# A minibinder for a DUF1569 protein, side chain by side chain

The target, a DUF1569 domain-containing protein from Ignavibacteriaceae: MTPEVYFEKLNQLKADQKPLWGKMTPQHMVEHLYKAVQSSINEISLDVYTEERKIPVLKKLFLGDRALPKEFMNPAIGPELMHLEFEDLNNAITELKNVMQRYKQFFMDNPSVKTAHPVFGYLNKEEWDIFHKKHFTHHLSQFGIPD

The starting design, a 94-residue minibinder: MAAPDDDLTDDELERLLREFRRAMRRAFRRLRRMSPSGRELARLYEAELRELEREFRAQGLDPAEVLQAHIFAFGDFQFEFAYIQRRRRRRRRR

Modelled complex:
């Protein structure tokens, strides 16, 4: 993941924009991405829920070339579950840009470190880059912003 | 998809799908203790997964694509769940 690639995409979001699918507002989506990046650098600790023997095959499945089905919606992800932490969309975008820079610095400072993903176990930077690219692509597409 | 010998069979994929459904139900039982909406969200999620799987089969989607979507959904939930737990611990300290 190269943070600067996403800065212009994030600036396209408008606070009252409706998603093409799902329940999140733009600010909910930005804060969701913020939490995922924050977790990938251990600012929030995650547990691994997958049996160790299954992790290699699940990594191969997910970190490969397969695209997610379009318009897949997790019904739990939306305003009923999520509490907004930032004052407004612009502040949330600033904080997402900041955590993306911390992500870059974290792996520059710790090139061999691995951190926990709840399904895939411990991921290095290259694996997290693949994950975050798919994750950002999916959620940005909910607001009509192409990869 | 034509697969090498070490790829998942349809039976293995279906078993993994059932495992992820069970894991999500456990996660929602925990959410129920933390959110007034947790029981209703758990019911809606279960119904949505069954409908999504029927729609995927009607569209001819590969079971691996279905499993990938469920893995993604579980991961997204866990990112939010960990944040809720951290936030509740901070509130109790105040």
């Amino acid at each position: 993941m190269t943070p600067e690639v996403y800065f212009e995409k994030l600036n396209q979001l408008k606070a009252d924009q409706k998603p093409l699918w799902g329940k999140m507002t733009p600010q909910h989506m930005v804060e969701h991405l913020y939490k995922a990046v924050q977790s990938s650098i251990n600012e929030i600790s995650l547990d691994v829920y997958t049996e160790e023997r299954k992790i290699p095959v699940l990594k191969k499945l997910f970190l490969g070339d397969r695209a997610l089905p379009k318009e897949f919606m997790n019904p739990a992800i939306g305003p009923e579950l999520m509490h907004l932490e930032f004052e407004d969309l612009n502040n949330a975008i600033t904080e997402l840009k900041n955590v993306m820079q911390r992500y870059k610095q974290f792996f520059m400072d710790n090139p061999s470190v691995k951190t926990a993903h709840p399904v895939f176990g411990y991921l290095n930077k290259e694996e997290w880059d693949i994950f975050h690219k798919k994750h950002f692509t999916h959620h940005l597409s909910q607001f009509g912003i192409p990869d | 998809m034509a697969a090498p010998d070490d790829d998942l069979t349809d039976d293995e994929l279906e078993r993994l799908l059932r495992e992820f459904r069970r894991a999500m139900r456990r996660a929602f039982r925990r959410l129920r203790r933390m959110s007034p909406s947790g029981r209703e969200l758990a019911r809606l999620y279960e119904a949505e997964l069954r409908e999504l799987e029927r729609e995927f089969r009607a569209q001819g989607l590969d079971p691996a694509e279905v499993l990938q979507a469920h893995i993604f959904a579980f991961g997204d939930f866990q990112f939010e769940f960990a944040y809720i737990q951290r936030r509740r611990r901070r509130r109790r300290r105040r």

The site combines target helices, carrying His32, Phe62, Phe131 and His135, with loops carrying Tyr49, Leu68 and Val119. The binder lays its third helix across this surface, flanked by its other helices. Every structure and binding outcome here is computed, and none comes from an experiment.

Each candidate carries two binder mutations and is compared with the incumbent, the best design so far. Residues belong to the binder unless marked as the target's.

## The third helix and its surroundings

Q: Relative to the starting design, would phenylalanine 72 to alanine and phenylalanine 79 to valine be expected to raise or lower binding?

A: Lower it, most likely. On helix 3, Ala72 keeps target Leu68 but loses target Phe62 and His135. Val79 leaves the pocket around target Ala36, Leu46 and Phe131, touching target Lys35 instead. Both replacements probably leave space unfilled.

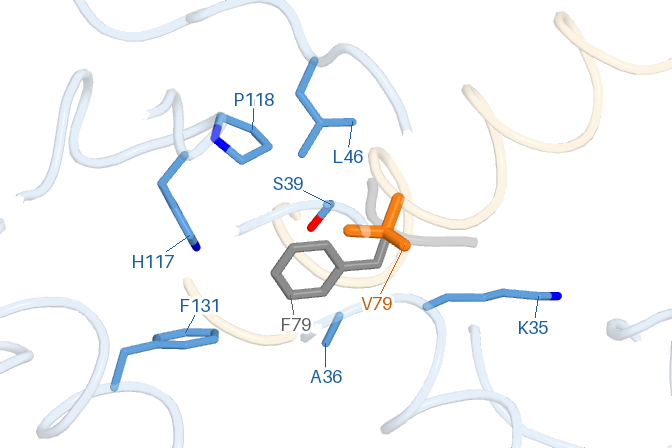
Phenylalanine 79 to valine near target Lys35, Leu46 and Phe131, with the old side chain gray, the new one orange and target residues blue. Here and below, any dashes link polar atoms that lie close in one sampled model; the description keeps to bonds found in a majority of the models.

Q: Does the candidate with glutamate 65 to valine and glutamine 68 to histidine retain less predicted affinity than the incumbent?

A: Yes, it retains less. Early in helix 3, Val65 settles against target Pro69, and His68 adds target Phe62 and Leu68 to glutamine's contact with target Arg66. These gains don't explain the decline, though helix 1 does lose target Ala76 and Leu81.

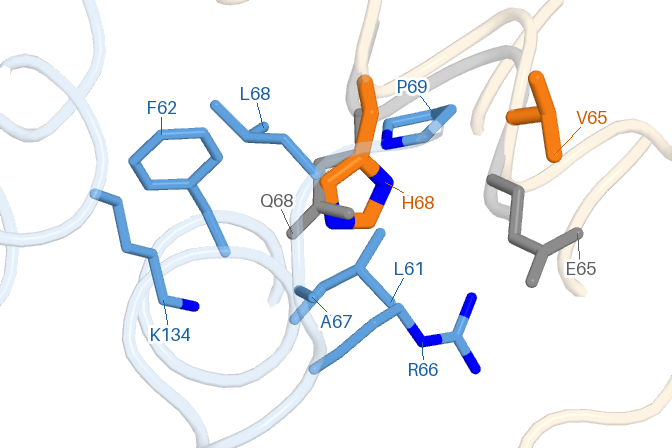
Glutamate 65 to valine and glutamine 68 to histidine near target Phe62, Arg66 and Pro69.

Q: Is modelled binding preserved with glutamate 19 to lysine and phenylalanine 77 to serine?

A: No, it is greatly reduced, and the binder sits differently. On helix 1, reversing the charge removes a salt bridge to target Lys54. On helix 3, serine gives up the ring's contact with target Leu81. Either loss could contribute.

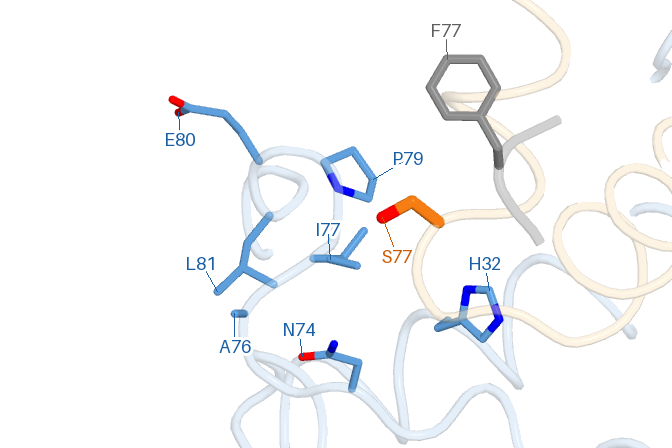
Phenylalanine 77 to serine near target His32, Pro79 and Leu81.

Q: Are leucine 61 to isoleucine and phenylalanine 74 to methionine expected to increase affinity?

A: No; a large decrease is expected. Loop residue 61 loses target Pro69. On helix 3, Met74 keeps target Val119 but loses target Tyr49, which may prefer an aromatic neighbour.

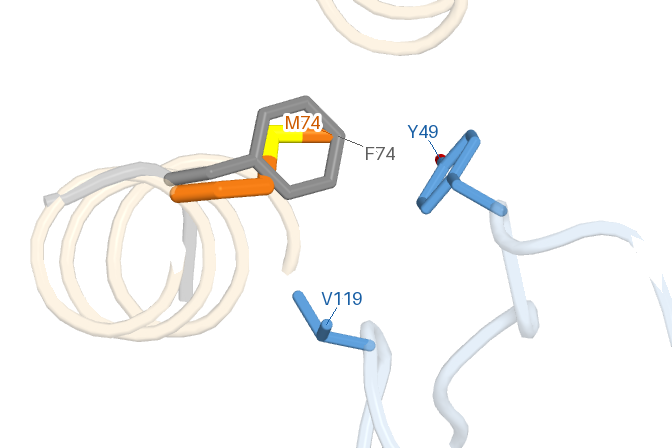
Phenylalanine 74 to methionine near target Tyr49 and Val119.

Q: What happens to predicted binding with glutamate 65 to methionine and glycine 75 to histidine?

A: It decreases. Met65 rests on target Pro69. Midway along helix 3, where glycine only grazed target Pro118, histidine reaches target His117, Phe131 and His135. Burying a polar ring may be costly, but the new contacts alone don't explain the result.

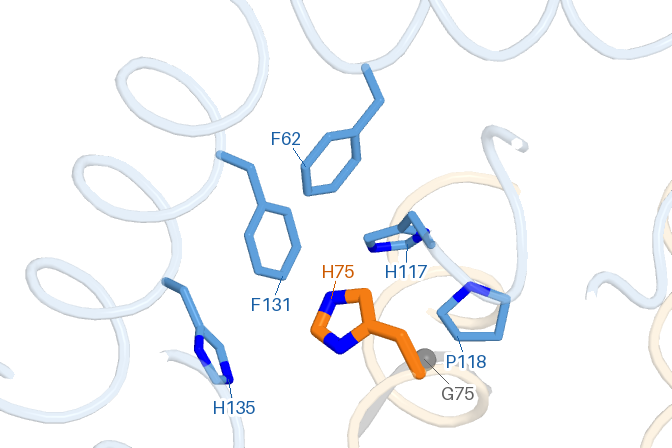
Glycine 75 to histidine near target His117, Phe131 and His135.

Q: Would glutamine 68 to isoleucine and arginine 86 to histidine be expected to raise or lower binding?

A: Neither; it likely stays about the same, and the incumbent remains. Ile68 adds hydrophobic contact with target Leu61 and Phe62, while His86, late in helix 3, keeps target Ile44. Packing lost along helix 1 may offset any gain.

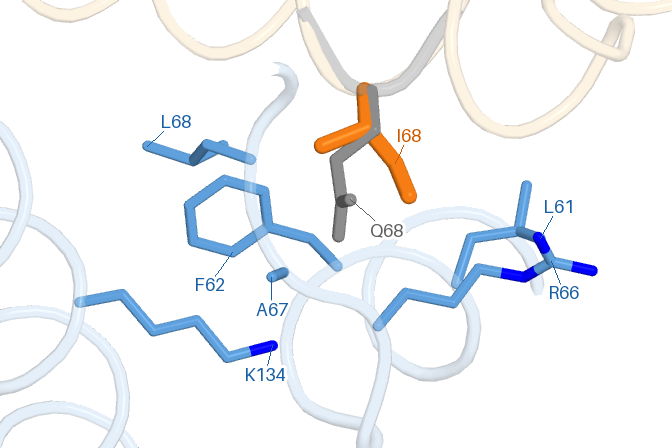
Glutamine 68 to isoleucine near target Leu61, Phe62 and Arg66.

Q: Does the candidate with glutamine 68 to leucine and phenylalanine 79 to histidine retain less computed affinity?

A: Yes, it retains less. Leu68 touches the same residues as Ile68, which casts suspicion on position 79. His79 hydrogen-bonds to target Ser39 but loses target Ala36, Phe131 and His135, plausibly a poor exchange in a largely hydrophobic pocket.

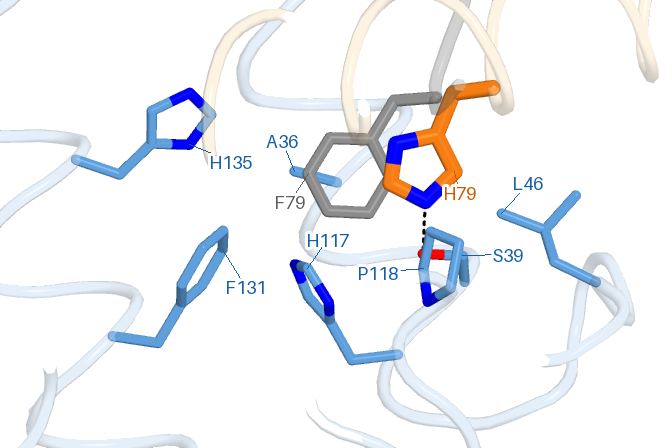
Phenylalanine 79 to histidine near target Ser39, Leu46 and Phe131.

Q: Is predicted binding preserved with phenylalanine 72 to tyrosine and phenylalanine 74 to tryptophan?

A: No, it falls sharply. Tyr72 trades target His135, His138 and His139 for target Phe131 and Lys134, and its hydroxyl may be awkward to bury. Trp74 keeps target Tyr49 and Val119, so its contacts reveal no obvious penalty.

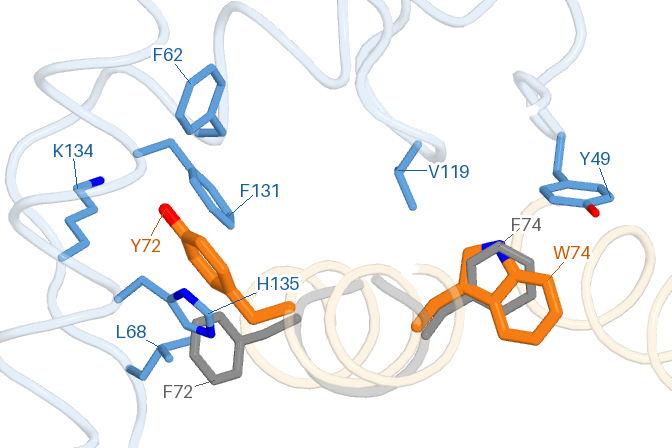
Phenylalanine 72 to tyrosine and phenylalanine 74 to tryptophan near target Tyr49, Val119 and Phe131.

## The patch around target Lys60 and Leu61

Q: Are aspartate 6 to alanine and leucine 67 to tyrosine expected to increase affinity?

A: No; a large decrease is expected. The binder's opening loop loses its salt bridge to target Lys60. On helix 3, Tyr67 keeps target Leu61 and adds target Leu58, but Leu8 and Phe20 lose contacts on that same target helix, perhaps through crowding.

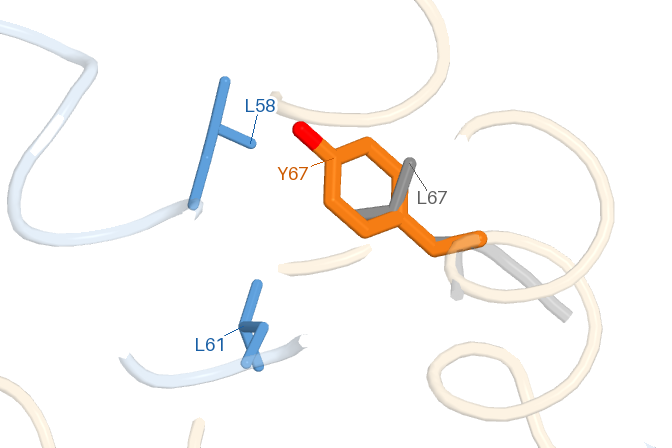
Leucine 67 to tyrosine near target Leu58 and Leu61.

Q: Suppose the mutations are aspartate 6 to asparagine and leucine 67 to aspartate. What happens to modelled binding?

A: It decreases steeply. Neutral Asn6 only brushes target Lys60, and charged Asp67 gives up the hydrophobic contact with target Leu61. Nearby, Ile71 loses target Val119. As before, the effects of positions 6 and 67 can't be separated.

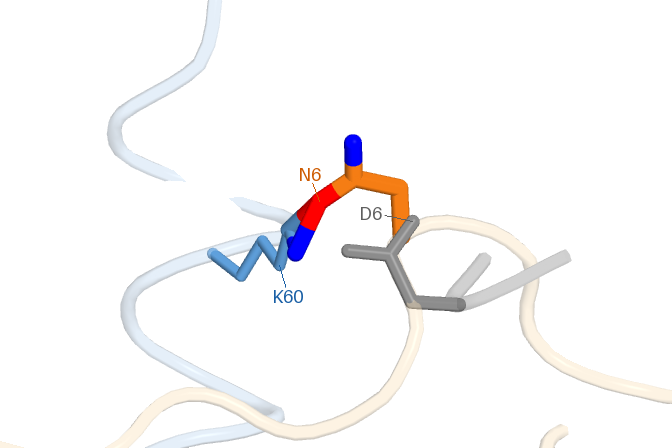
Aspartate 6 to asparagine near target Lys60, with the old binder overlaid on the new pose.

## The centre of the site and its flanks

Q: Would phenylalanine 72 to tryptophan and glycine 75 to threonine be expected to raise or lower binding?

A: Raise it, most likely, and this candidate becomes the incumbent. Trp72 keeps target Leu68 and His135, exchanging its other partners for target Phe131 and Lys134. A helical turn away, Thr75 meets target His117 and Phe131. Together they may fill the centre well enough to outweigh Asp6's lost salt bridge.

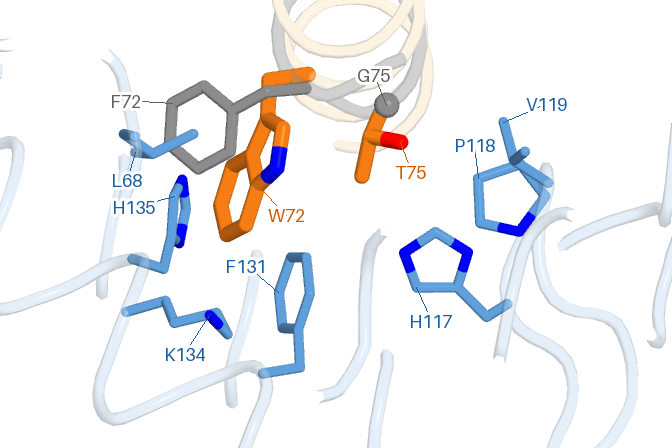
Phenylalanine 72 to tryptophan and glycine 75 to threonine near target His117, Phe131 and His135.

Q: Does the candidate with leucine 44 to threonine and alanine 82 to tryptophan retain less predicted affinity than the new incumbent?

A: Yes, it retains less. On helix 2, the smaller, more polar Thr44 loses target Leu81. Late in helix 3, Trp82 lies against target Ile44 and Leu46 and hydrogen-bonds to the backbone of target Ser45, all of which alanine only skimmed. The added contact evidently doesn't rescue the pair.

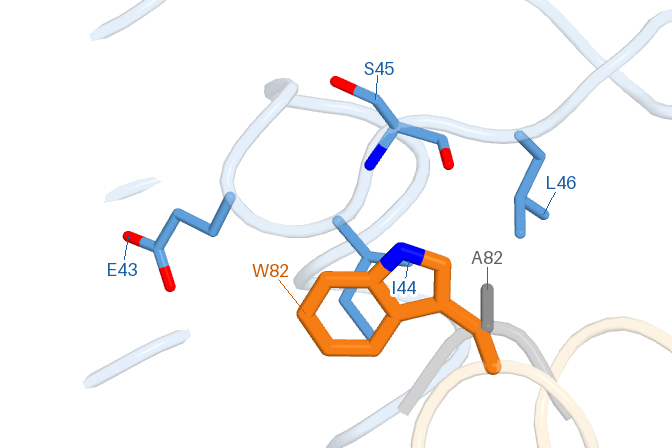
Alanine 82 to tryptophan near target Ile44, Ser45 and Leu46.

Q: Is computed binding preserved with glutamine 68 to aspartate and tryptophan 72 to tyrosine?

A: No, it is much reduced. In this incumbent, Gln68 lies against target Phe62, Arg66, Leu68 and Pro69; aspartate offers only a salt bridge to that arginine. Tyr72 regains target Phe62 but loses target Lys134 and His135. Lost packing is a plausible cause.

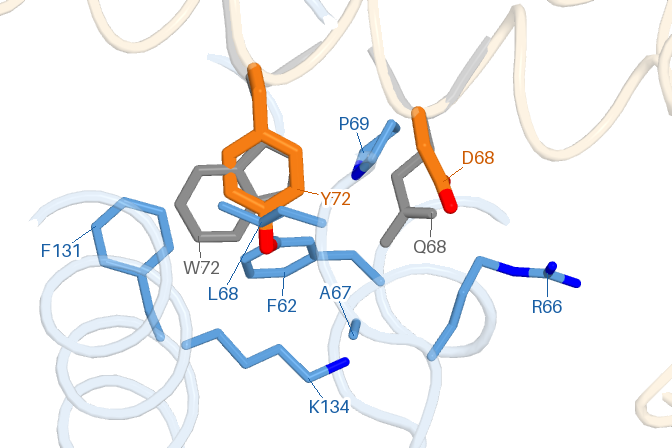
Glutamine 68 to aspartate and tryptophan 72 to tyrosine near target Phe62, Arg66 and Lys134.

## The first helix and the rim

Q: Are leucine 13 to methionine and alanine 82 to isoleucine expected to increase affinity?

A: No; a decrease is expected. Met13, on helix 1, firms up a marginal contact with target Leu61, and Ile82 does likewise with target Ile44 and Leu46. These reasonable hydrophobic pairings leave the decline unexplained.

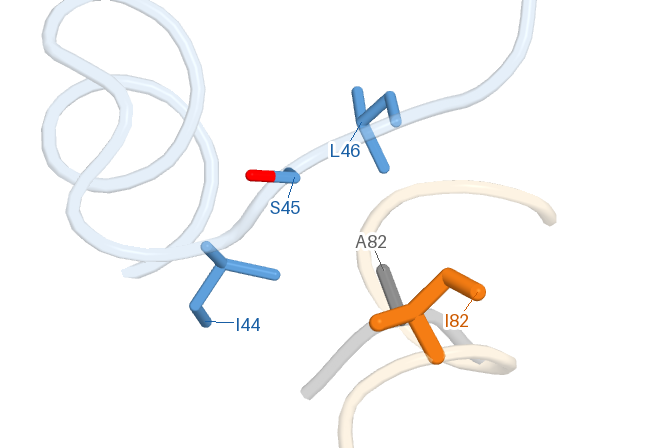
Alanine 82 to isoleucine near target Ile44, Ser45 and Leu46.

Q: What happens to predicted binding with leucine 13 to valine and glutamine 68 to tyrosine?

A: It decreases. The shorter Val13 has no lasting contact with the target. Tyr68 gains hydrogen bonds to target Lys134 and the backbone of target Arg66, but positions 67, 68 and 71 all lose target Phe62, which may cost more.

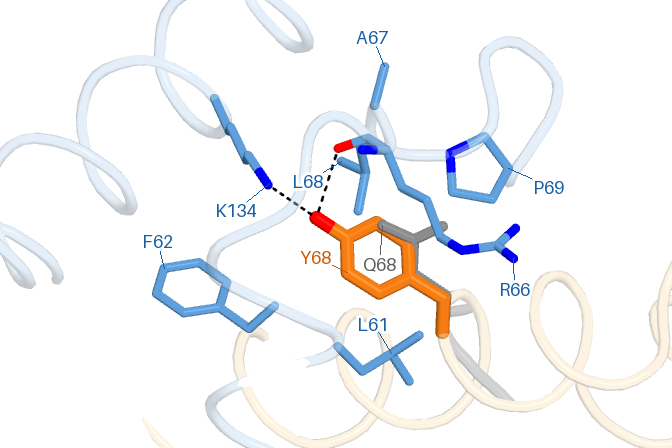
Glutamine 68 to tyrosine near target Phe62, Arg66 and Lys134.

Q: Would glutamate 19 to aspartate and phenylalanine 81 to arginine be expected to raise or lower binding?

A: Raise it, most likely, and both mutations are kept. Asp19 preserves the salt bridge to target Lys54 with a shorter side chain. On helix 3, Phe81 had no stable target partner, whereas Arg81 grazes target Leu46 and Tyr49 and may suit a rim position better. Gln78 also gains a hydrogen bond to target Tyr49. Neither mutation can be credited alone.

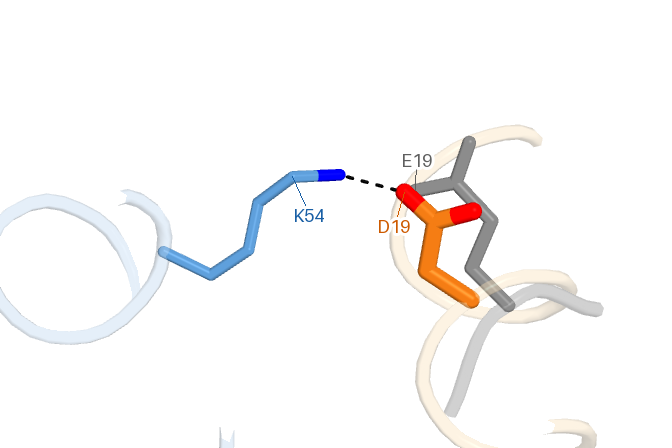
Glutamate 19 to aspartate near target Lys54.

## The whole interface

The best design overall: MAAPDDDLTDDELERLLRDFRRAMRRAFRRLRRMSPSGRELARLYEAELRELEREFRAQGLDPAEVLQAHIWAFTDFQFERAYIQRRRRRRRRR

It carries Asp19, Trp72, Thr75 and Arg81. Its predicted binding is far better than the starting design's, and its interface is modelled with confidence.

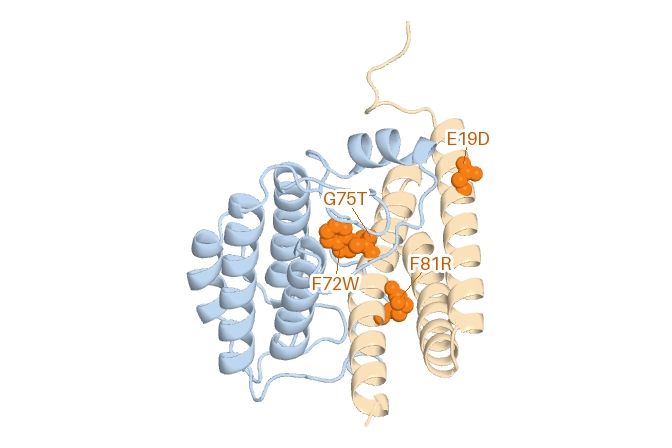
The final complex, with the target pale blue, the binder pale orange and side chains that differ from the start as orange spheres.

What does this target want? Because the mutations come in pairs, preferences at single positions are inferences. The predictions favor an aromatic face on helix 3: Trp72 with the compact Thr75 against target Phe131, Phe74 beside target Tyr49 and Val119, and Phe79 in the pocket by target Ala36 and Leu46. Hydrophobic Leu67, Ile71 and Phe77 extend that face, and no candidate replacing Gln68 comes out ahead.

They also favor an acidic residue at 19, opposite target Lys54. Other modelled polar anchors, never mutated here, are Asp76 with target His32 and His135, Glu80 with target Lys35, and Arg87 with target Glu85.

The predictions disfavor candidates with alanine or tyrosine at 72, valine or histidine at 79, histidine at 75, lysine at 19, bulk at 82, or the replacements tried at 67, 74 and 77. Extra contact at the rim often fails to improve predicted binding, so check what each mutation displaces as well as what it adds.